Editing a minibinder against a bacterial DUF427 protein

A tryptophan, set in a loop just after a cysteine and a proline, is the most distinctive residue of this site on a bacterial DUF427 domain-containing protein. A strand leads into that loop, with backbone groups available for hydrogen bonding.

Target sequence: MIRAVWNGTVVAETPRTVRVEGNHYFPPDSVRRDFFLDSATKSVCPWKGLAHYYTLTVNGDVNPDAAWDYPKPSPLARRIKNHVAFWNGVEIQGEPEGPRRGLADRLPAWLGGRQ

Starting minibinder, 71 residues: QKEEEMLRMLREFERFLENMSPESLDEILEAFENAQRGRGGARLYFFRPNASPEMQREMERILEYYRRKRR

Co-folded model of the target and the binder:
Amino acid sequence: MIRAVWNGTVVAETPRTVRVEGNHYFPPDSVRRDFFLDSATKSVCPWKGLAHYYTLTVNGDVNPDAAWDYPKPSPLARRIKNHVAFWNGVEIQGEPEGPRRGLADRLPAWLGGRQ
Amino acid sequence: QKEEEMLRMLREFERFLENMSPESLDEILEAFENAQRGRGGARLYFFRPNASPEMQREMERILEYYRRKRR
Repeated sequence: MIRAVWNGTVVAETPRTVRVEGNHYFPPDSVRRDFFLDSATKSVCPWKGLAHYYTLTVNGDVNPDAAWDYPKPSPLARRIKNHVAFWNGVEIQGEPEGPRRGLADRLPAWLGGRQ
Repeated sequence: QKEEEMLRMLREFERFLENMSPESLDEILEAFENAQRGRGGARLYFFRPNASPEMQREMERILEYYRRKRR
């Protein structure tokens, strides 16, 4: 399982995330929405689209703009539609589970383009 | 070169705006206007945490052009 943890609390948990530009994107049904508040903050990514931000509240503590998603992503980013990513002190813990994609999931780092 | 990379990104941003649905473009332009006017604490960031101030200004100029096209 892969988990997003803030202030000692698991705010999202899933067997597999979508990795884009170094971020873990959690499926929309894997997040604990009771910890989320809407934010007026937005960002624009030239290929993903308009990101909406959320503030996390956990045990009375507040982490402003700690999460974002793309409700209406561009076609190139539709794999992450409504998937939630985290930053600003939210830790990603654990290992992925589920069906392997064959050899690509087992490639050593020297085959991953670092060679 | 940095100049070639910036121009490539700006062209990609223009293509992105040109190809999006009218509804999605309206949402971006509304977010841009709200941030410019400081409404309700609204902020709009351009994705690229280390983007230069020049890149930021150019992306804003592009959004302004599309806002004016809307009337």

All structures and binding effects described here are computed, and none is measured. In the starting model, the binder's strand pairs with the backbone of target Lys42 and Val44. Its first helix lies against target Pro46, and its second against target Leu50. Every edit is made to the binder, and each variant is built on and compared with the running best, initially the starting design.

1. Q: What comes of changing phenylalanine 16 to methionine, in the first helix? A: The modelled interaction gets stronger, and this variant becomes the running best. Methionine keeps the ring's contacts with target Pro46, Gly49 and Ser74 and adds Trp47, perhaps because a flexible chain follows the loop more closely. Elsewhere, binder Ala31 gains contact with target Leu50, while binder Leu44 loses target Val44.

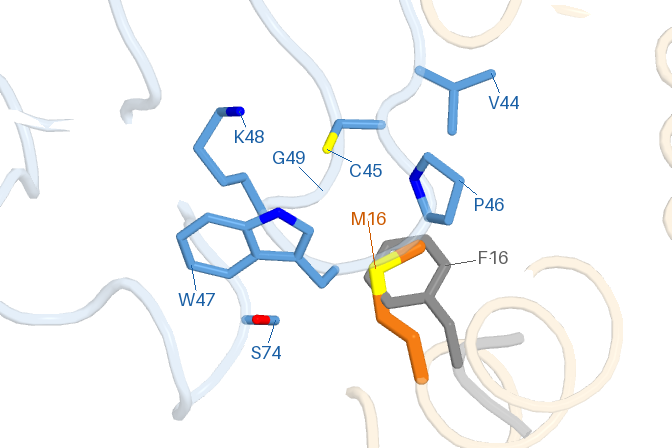
Phenylalanine 16 to methionine, with the old side chain gray, the new one orange and target residues, including Pro46, Trp47 and Ser74, blue. In every panel, a dashed line is a polar contact in that particular model; the text counts only contacts that most of the models share.

2. Q: How does the second helix take serine 24 to leucine, glutamate 27 to leucine and alanine 31 to glutamine together? A: The combination is predicted to be severely damaging. No reliable placement of the binder emerges, so only the old contacts offer clues. Binder Ser24 grazes target Lys72, binder Glu27 and Ala31 touch target Leu50, and the glutamate also hydrogen-bonds to target His52 and pairs with Lys72. Removing that charge or crowding Leu50 could hurt, but the effects cannot be separated.

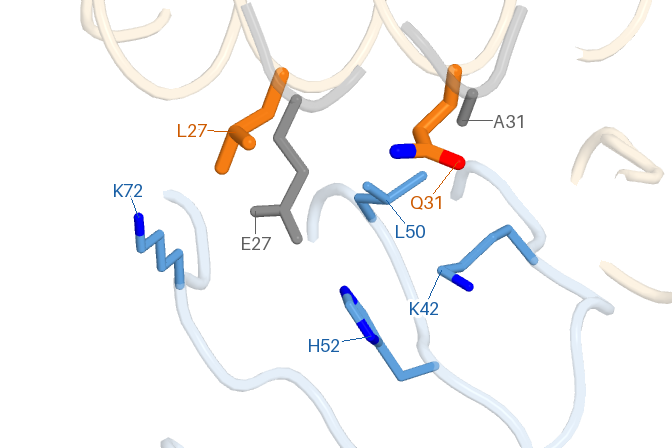
Glutamate 27 to leucine and alanine 31 to glutamine, with target Lys42, Leu50, His52 and Lys72.

3. Q: What about phenylalanine 13 to isoleucine, in the first helix? A: This is a far poorer predicted binder. The phenylalanine rests on target Val44 and Pro46, whereas the isoleucine variant cannot be positioned with confidence. Both side chains are hydrophobic, so the ring's reach or flat face probably matters.

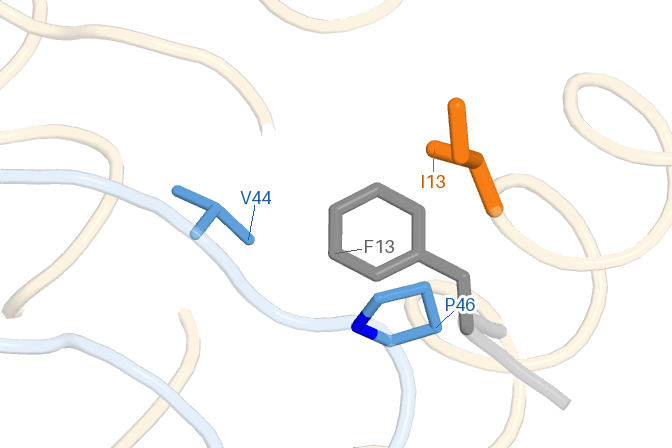
Phenylalanine 13 to isoleucine, with target Val44 and Pro46.

4. Q: What follows from alanine 31 to proline, in the second helix? A: The modelled interaction gets much weaker. Alanine's methyl group sits against target Leu50, and with proline the binding arrangement becomes uncertain. Proline lacks the amide hydrogen a helix uses, so it may distort this stretch.

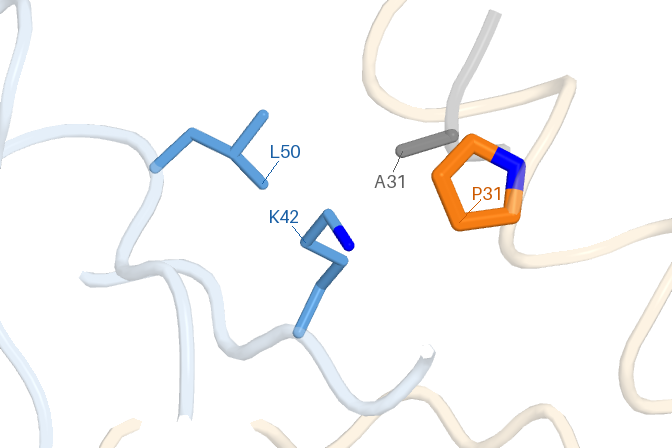
Alanine 31 to proline, with target Lys42 and Leu50.

5. Q: How does alanine 42 to glycine fare, just before the binder's strand? A: It is predicted to be highly damaging, and no dependable complex results. The alanine only brushes target Ala40, so contacts do not explain the loss. Glycine's flexibility may loosen the approach to the strand.

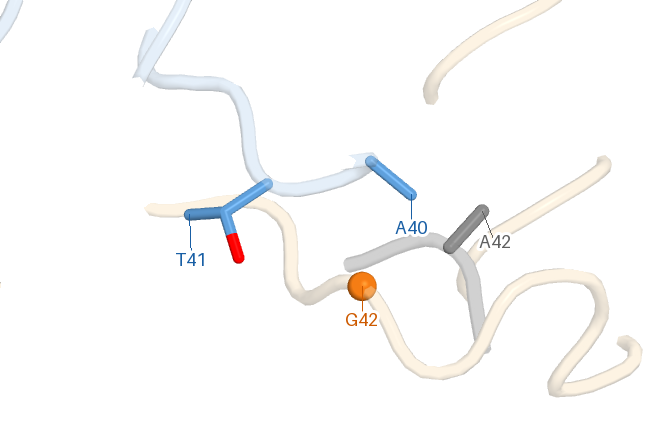
Alanine 42 to glycine, with target Ala40 and Thr41.

6. Q: Within the strand, what does tyrosine 45 to lysine do? A: The edit is predicted to be advantageous and is carried forward. Like tyrosine, lysine lies against target Thr41 and Ser43 and makes backbone hydrogen bonds with Lys42 and Val44. A ring seems unnecessary here, though the unchanged contacts leave the gain unexplained.

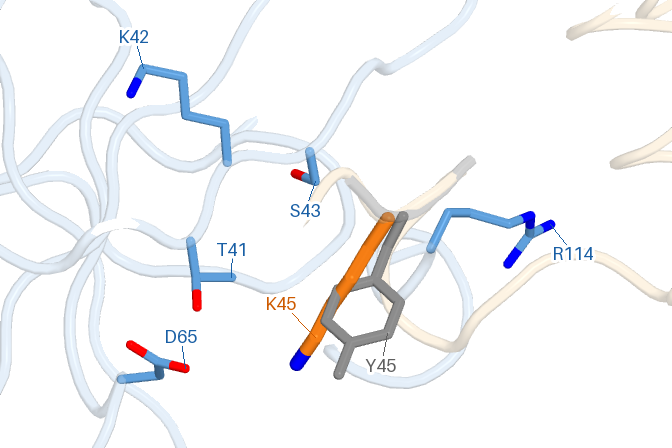
Tyrosine 45 to lysine, with target Thr41, Lys42, Ser43 and Asp65.

7. Q: What results from combining methionine 16 to valine, methionine 20 to serine and arginine 48 to lysine? A: The variant is a much poorer predicted binder, with no trustworthy position on the target. In the running best, Met16 spans target Cys45, Pro46, Trp47, Gly49 and Ser74. In the binder's loops, Met20 skims target Gly49, Lys72 and Ser74, and Arg48 meets target Tyr53, Trp68 and Trp87. Each replacement is shorter and might lose packing, but none can be blamed alone.

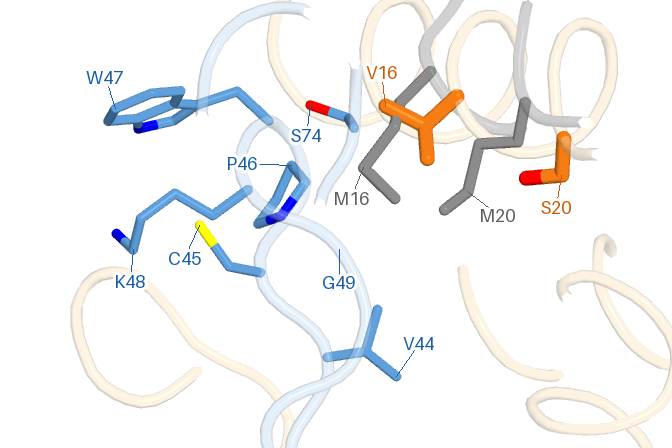
Methionine 16 to valine and methionine 20 to serine, with target Pro46, Trp47, Gly49 and Ser74.

8. Q: And glutamate 12 to glutamine, alanine 31 to methionine and leucine 44 to histidine? A: Together they greatly weaken the modelled interaction and leave the new contacts unresolved. Beforehand, binder Glu12 grazes target Pro46, binder Ala31 touches target Leu50, and binder Leu44 lies along target Lys42 and Ser43. Extra bulk at binder position 31 and polarity at 44 are both plausible causes.

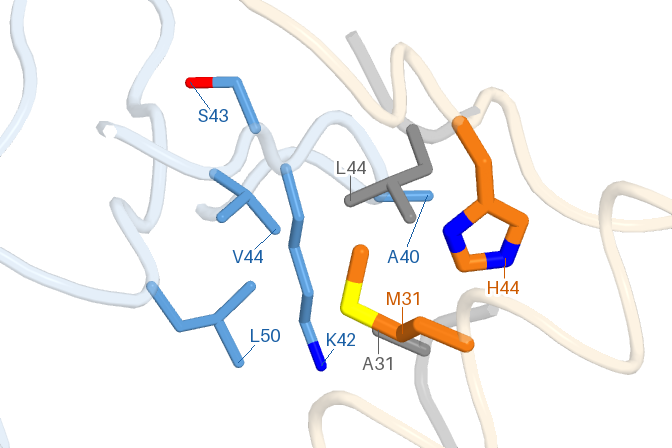
Alanine 31 to methionine and leucine 44 to histidine, with target Lys42, Ser43, Val44 and Leu50.

9. Q: What is the effect of serine 24 to alanine, early in the second helix? A: A better predicted binder results, and it takes over as the running best. Either residue makes only glancing contact with target Lys72, but binder Glu12 now settles against target Trp47. Alanine favors helices more than serine does, so the benefit may be indirect.

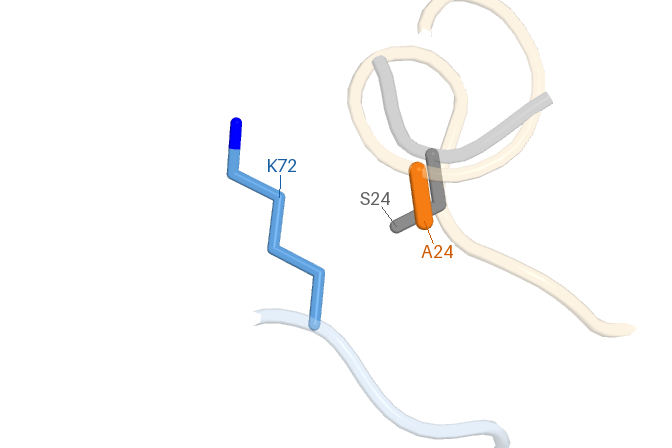
Serine 24 to alanine, with target Lys72.

10. Q: How do glutamine 1 to serine, glutamate 27 to aspartate and leucine 44 to phenylalanine fare together? A: The modelled interaction gets stronger, and all three are kept. Binder position 1 has no lasting target contact either way, and Asp27 preserves the salt bridge to target Lys72. Binder Phe44 rests on target Val44, whereas leucine lies along Lys42 and Ser43. Binder Ile28, Ala31 and Phe47 also gain target Val44, Lys42 and Cys45, respectively. Fuller nonpolar packing may explain the gain, although no single edit can be credited.

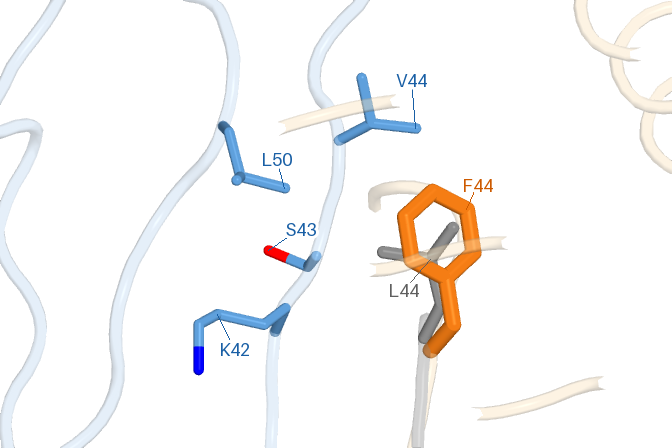
Leucine 44 to phenylalanine, with target Lys42, Ser43, Val44 and Leu50.

11. Q: Back in the first helix, what does methionine 16 to alanine do? A: It is predicted to be very damaging. Alanine retains target Pro46 but loses Cys45, Trp47, Gly49 and Ser74. Because this edit comes alone, it is good evidence that the position needs enough length to cover the loop.

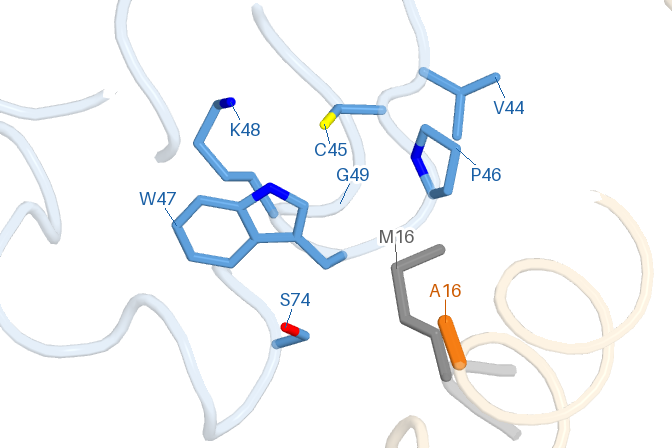
Methionine 16 to alanine, with target Cys45, Pro46, Trp47, Gly49 and Ser74.

12. Q: What about glycine 41 to arginine, in the loop before the strand? A: The variant is a poorer predicted binder and is set aside. Both residues merely brush target Ala40, so the contacts offer no explanation. The loop may prefer a backbone shape that glycine adopts more easily.

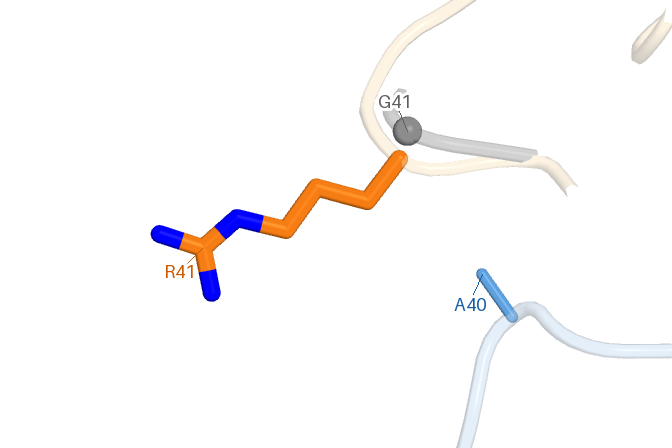
Glycine 41 to arginine, with target Ala40.

13. Q: How does the first helix take glutamate 12 to isoleucine? A: The edit is predicted to be tolerated, with no clear change, so the running best keeps glutamate. Isoleucine maintains contact with target Trp47 and adds Pro46, which binder Met9 now touches too. Additional contacts do not necessarily improve a design.

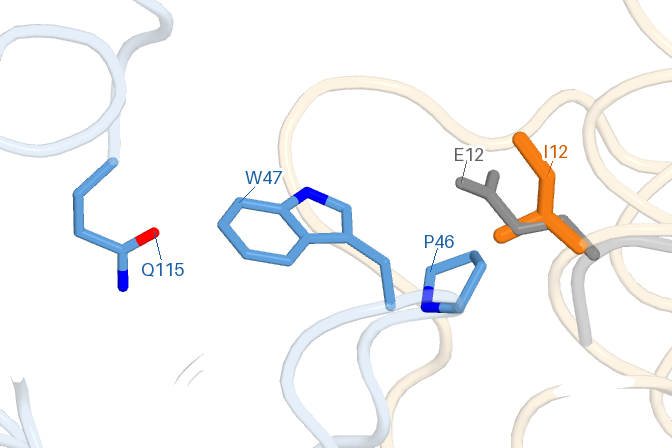
Glutamate 12 to isoleucine, with target Pro46, Trp47 and Gln115.

14. Q: What follows from isoleucine 28 to valine, in the second helix? A: The modelled interaction becomes far weaker. Isoleucine bridges target Val44 and Leu50, while valine reaches only Leu50. Removing a single carbon probably leaves a gap in closely fitted hydrophobic packing.

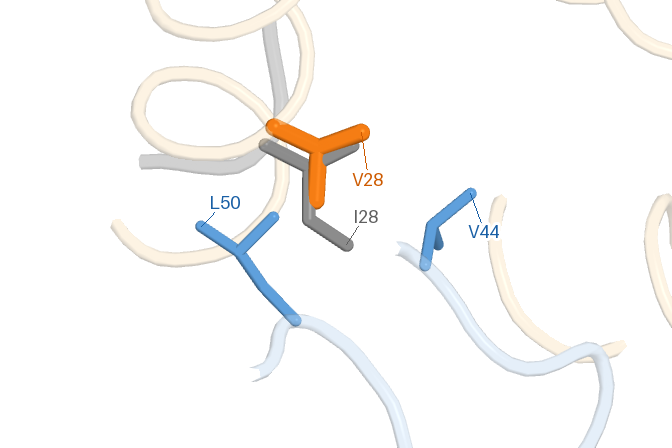
Isoleucine 28 to valine, with target Val44 and Leu50.

15. Q: What happens in the strand with phenylalanine 44 to proline? A: A much poorer predicted binder results. Proline touches target Lys42 and Leu50 in place of Val44. Binder Phe13 also loses target Val44, binder Met16 loses target Cys45, and binder Arg43 loses its backbone hydrogen bond to target Ala40. Such widespread losses suggest that proline distorts the strand as well as removing the aromatic ring.

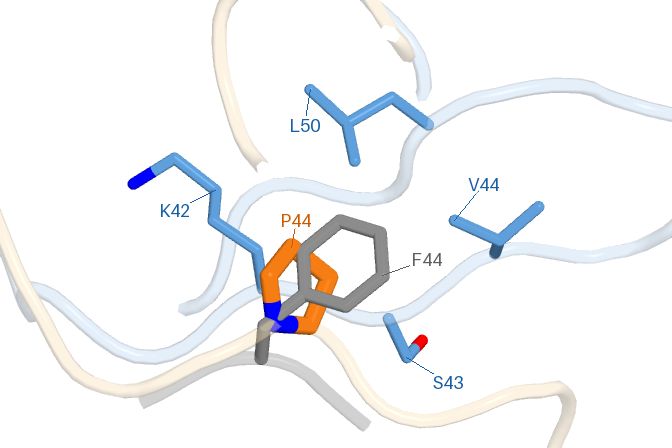
Phenylalanine 44 to proline, with target Lys42, Ser43, Val44 and Leu50.

16. Q: What comes of methionine 16 to lysine, glutamate 23 to lysine and alanine 24 to proline? A: The set is predicted to be severely damaging, and the binder finds no convincing placement. In the running best, Met16 covers the target's Trp47 loop, while binder Glu23 grazes target Lys72 and binder Ala24 rests against it. A charge on nonpolar surface, repulsion from Lys72 or a disturbed helix could each contribute.

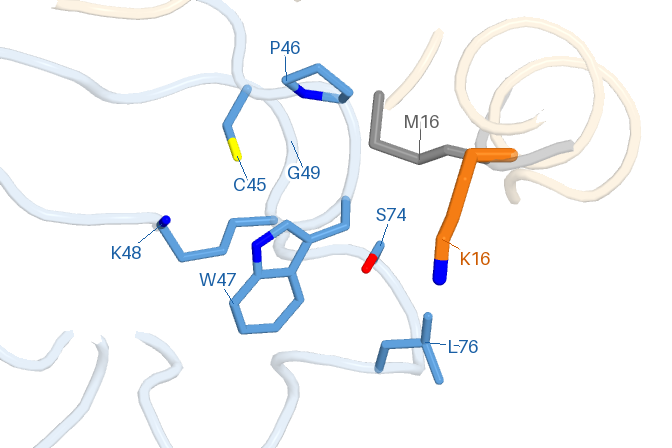
Methionine 16 to lysine, with the variant laid onto the earlier design's pose beside target Pro46, Trp47 and Ser74.

17. Q: What does glutamate 12 to valine do? A: The modelled interaction stays about the same, and the edit is not adopted. Valine touches target Trp47 as glutamate does. Binder Met9 gains target Pro46, while binder Met16 loses target Cys45. As with isoleucine, the negative charge at this position appears dispensable.

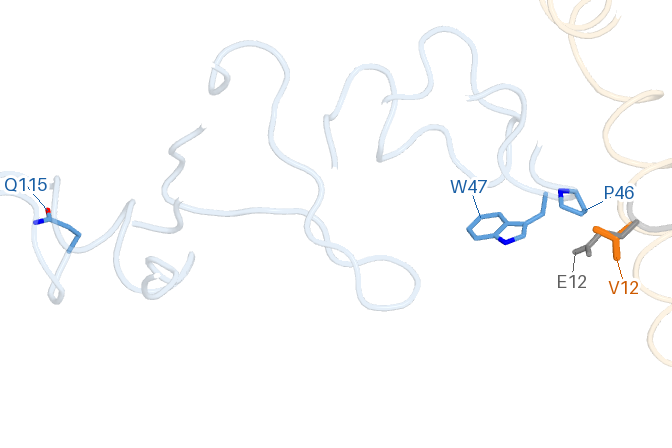
Glutamate 12 to valine, with target Pro46, Trp47 and Gln115.

The best design overall is variant 10, a far better predicted binder than the start, with a confidently modelled interface. It carries glutamine 1 to serine, phenylalanine 16 to methionine, serine 24 to alanine, glutamate 27 to aspartate, leucine 44 to phenylalanine and tyrosine 45 to lysine.

Final sequence: SKEEEMLRMLREFERMLENMSPEALDDILEAFENAQRGRGGARFKFFRPNASPEMQREMERILEYYRRKRR

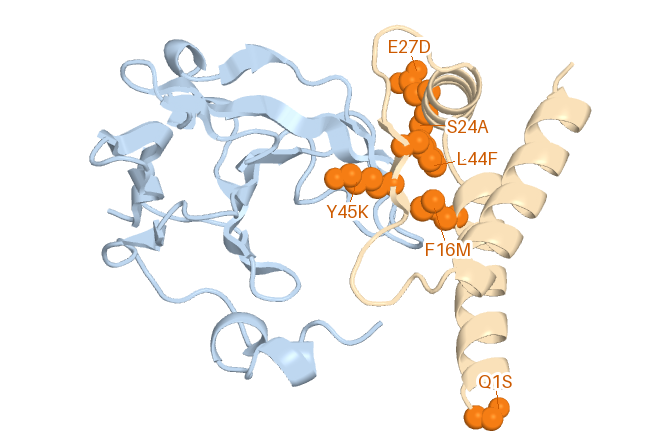
The whole final complex, with the target pale blue, the binder pale orange and side chains that differ from the start as orange spheres.

What, then, does this target want? The predictions favor a binder strand paired with the target's backbone, with well-fitted hydrophobic side chains alongside. Binder Arg43, Lys45 and Phe47 supply backbone hydrogen bonds along target Ala40, Lys42 and Val44, and lysine is preferred to tyrosine at binder position 45. The target's Trp47 loop is best served by long, flexible methionine at binder position 16. The patch formed by target Val44, Pro46 and Leu50 favors an aromatic ring at binder position 13 and isoleucine's full reach at 28, with Phe44 and the small Ala31 completing the packing. Near target Lys72, the favored binder has alanine at 24 and an acidic residue at 27, though that charge is never tested alone. Binder position 12 accepts glutamate, isoleucine or valine about equally.

The predictions argue against shortening binder residues 13, 16 or 28, placing proline at 31 or 44, and putting arginine at 41 or glycine at 42, where the loop seems to matter despite scarcely meeting the target.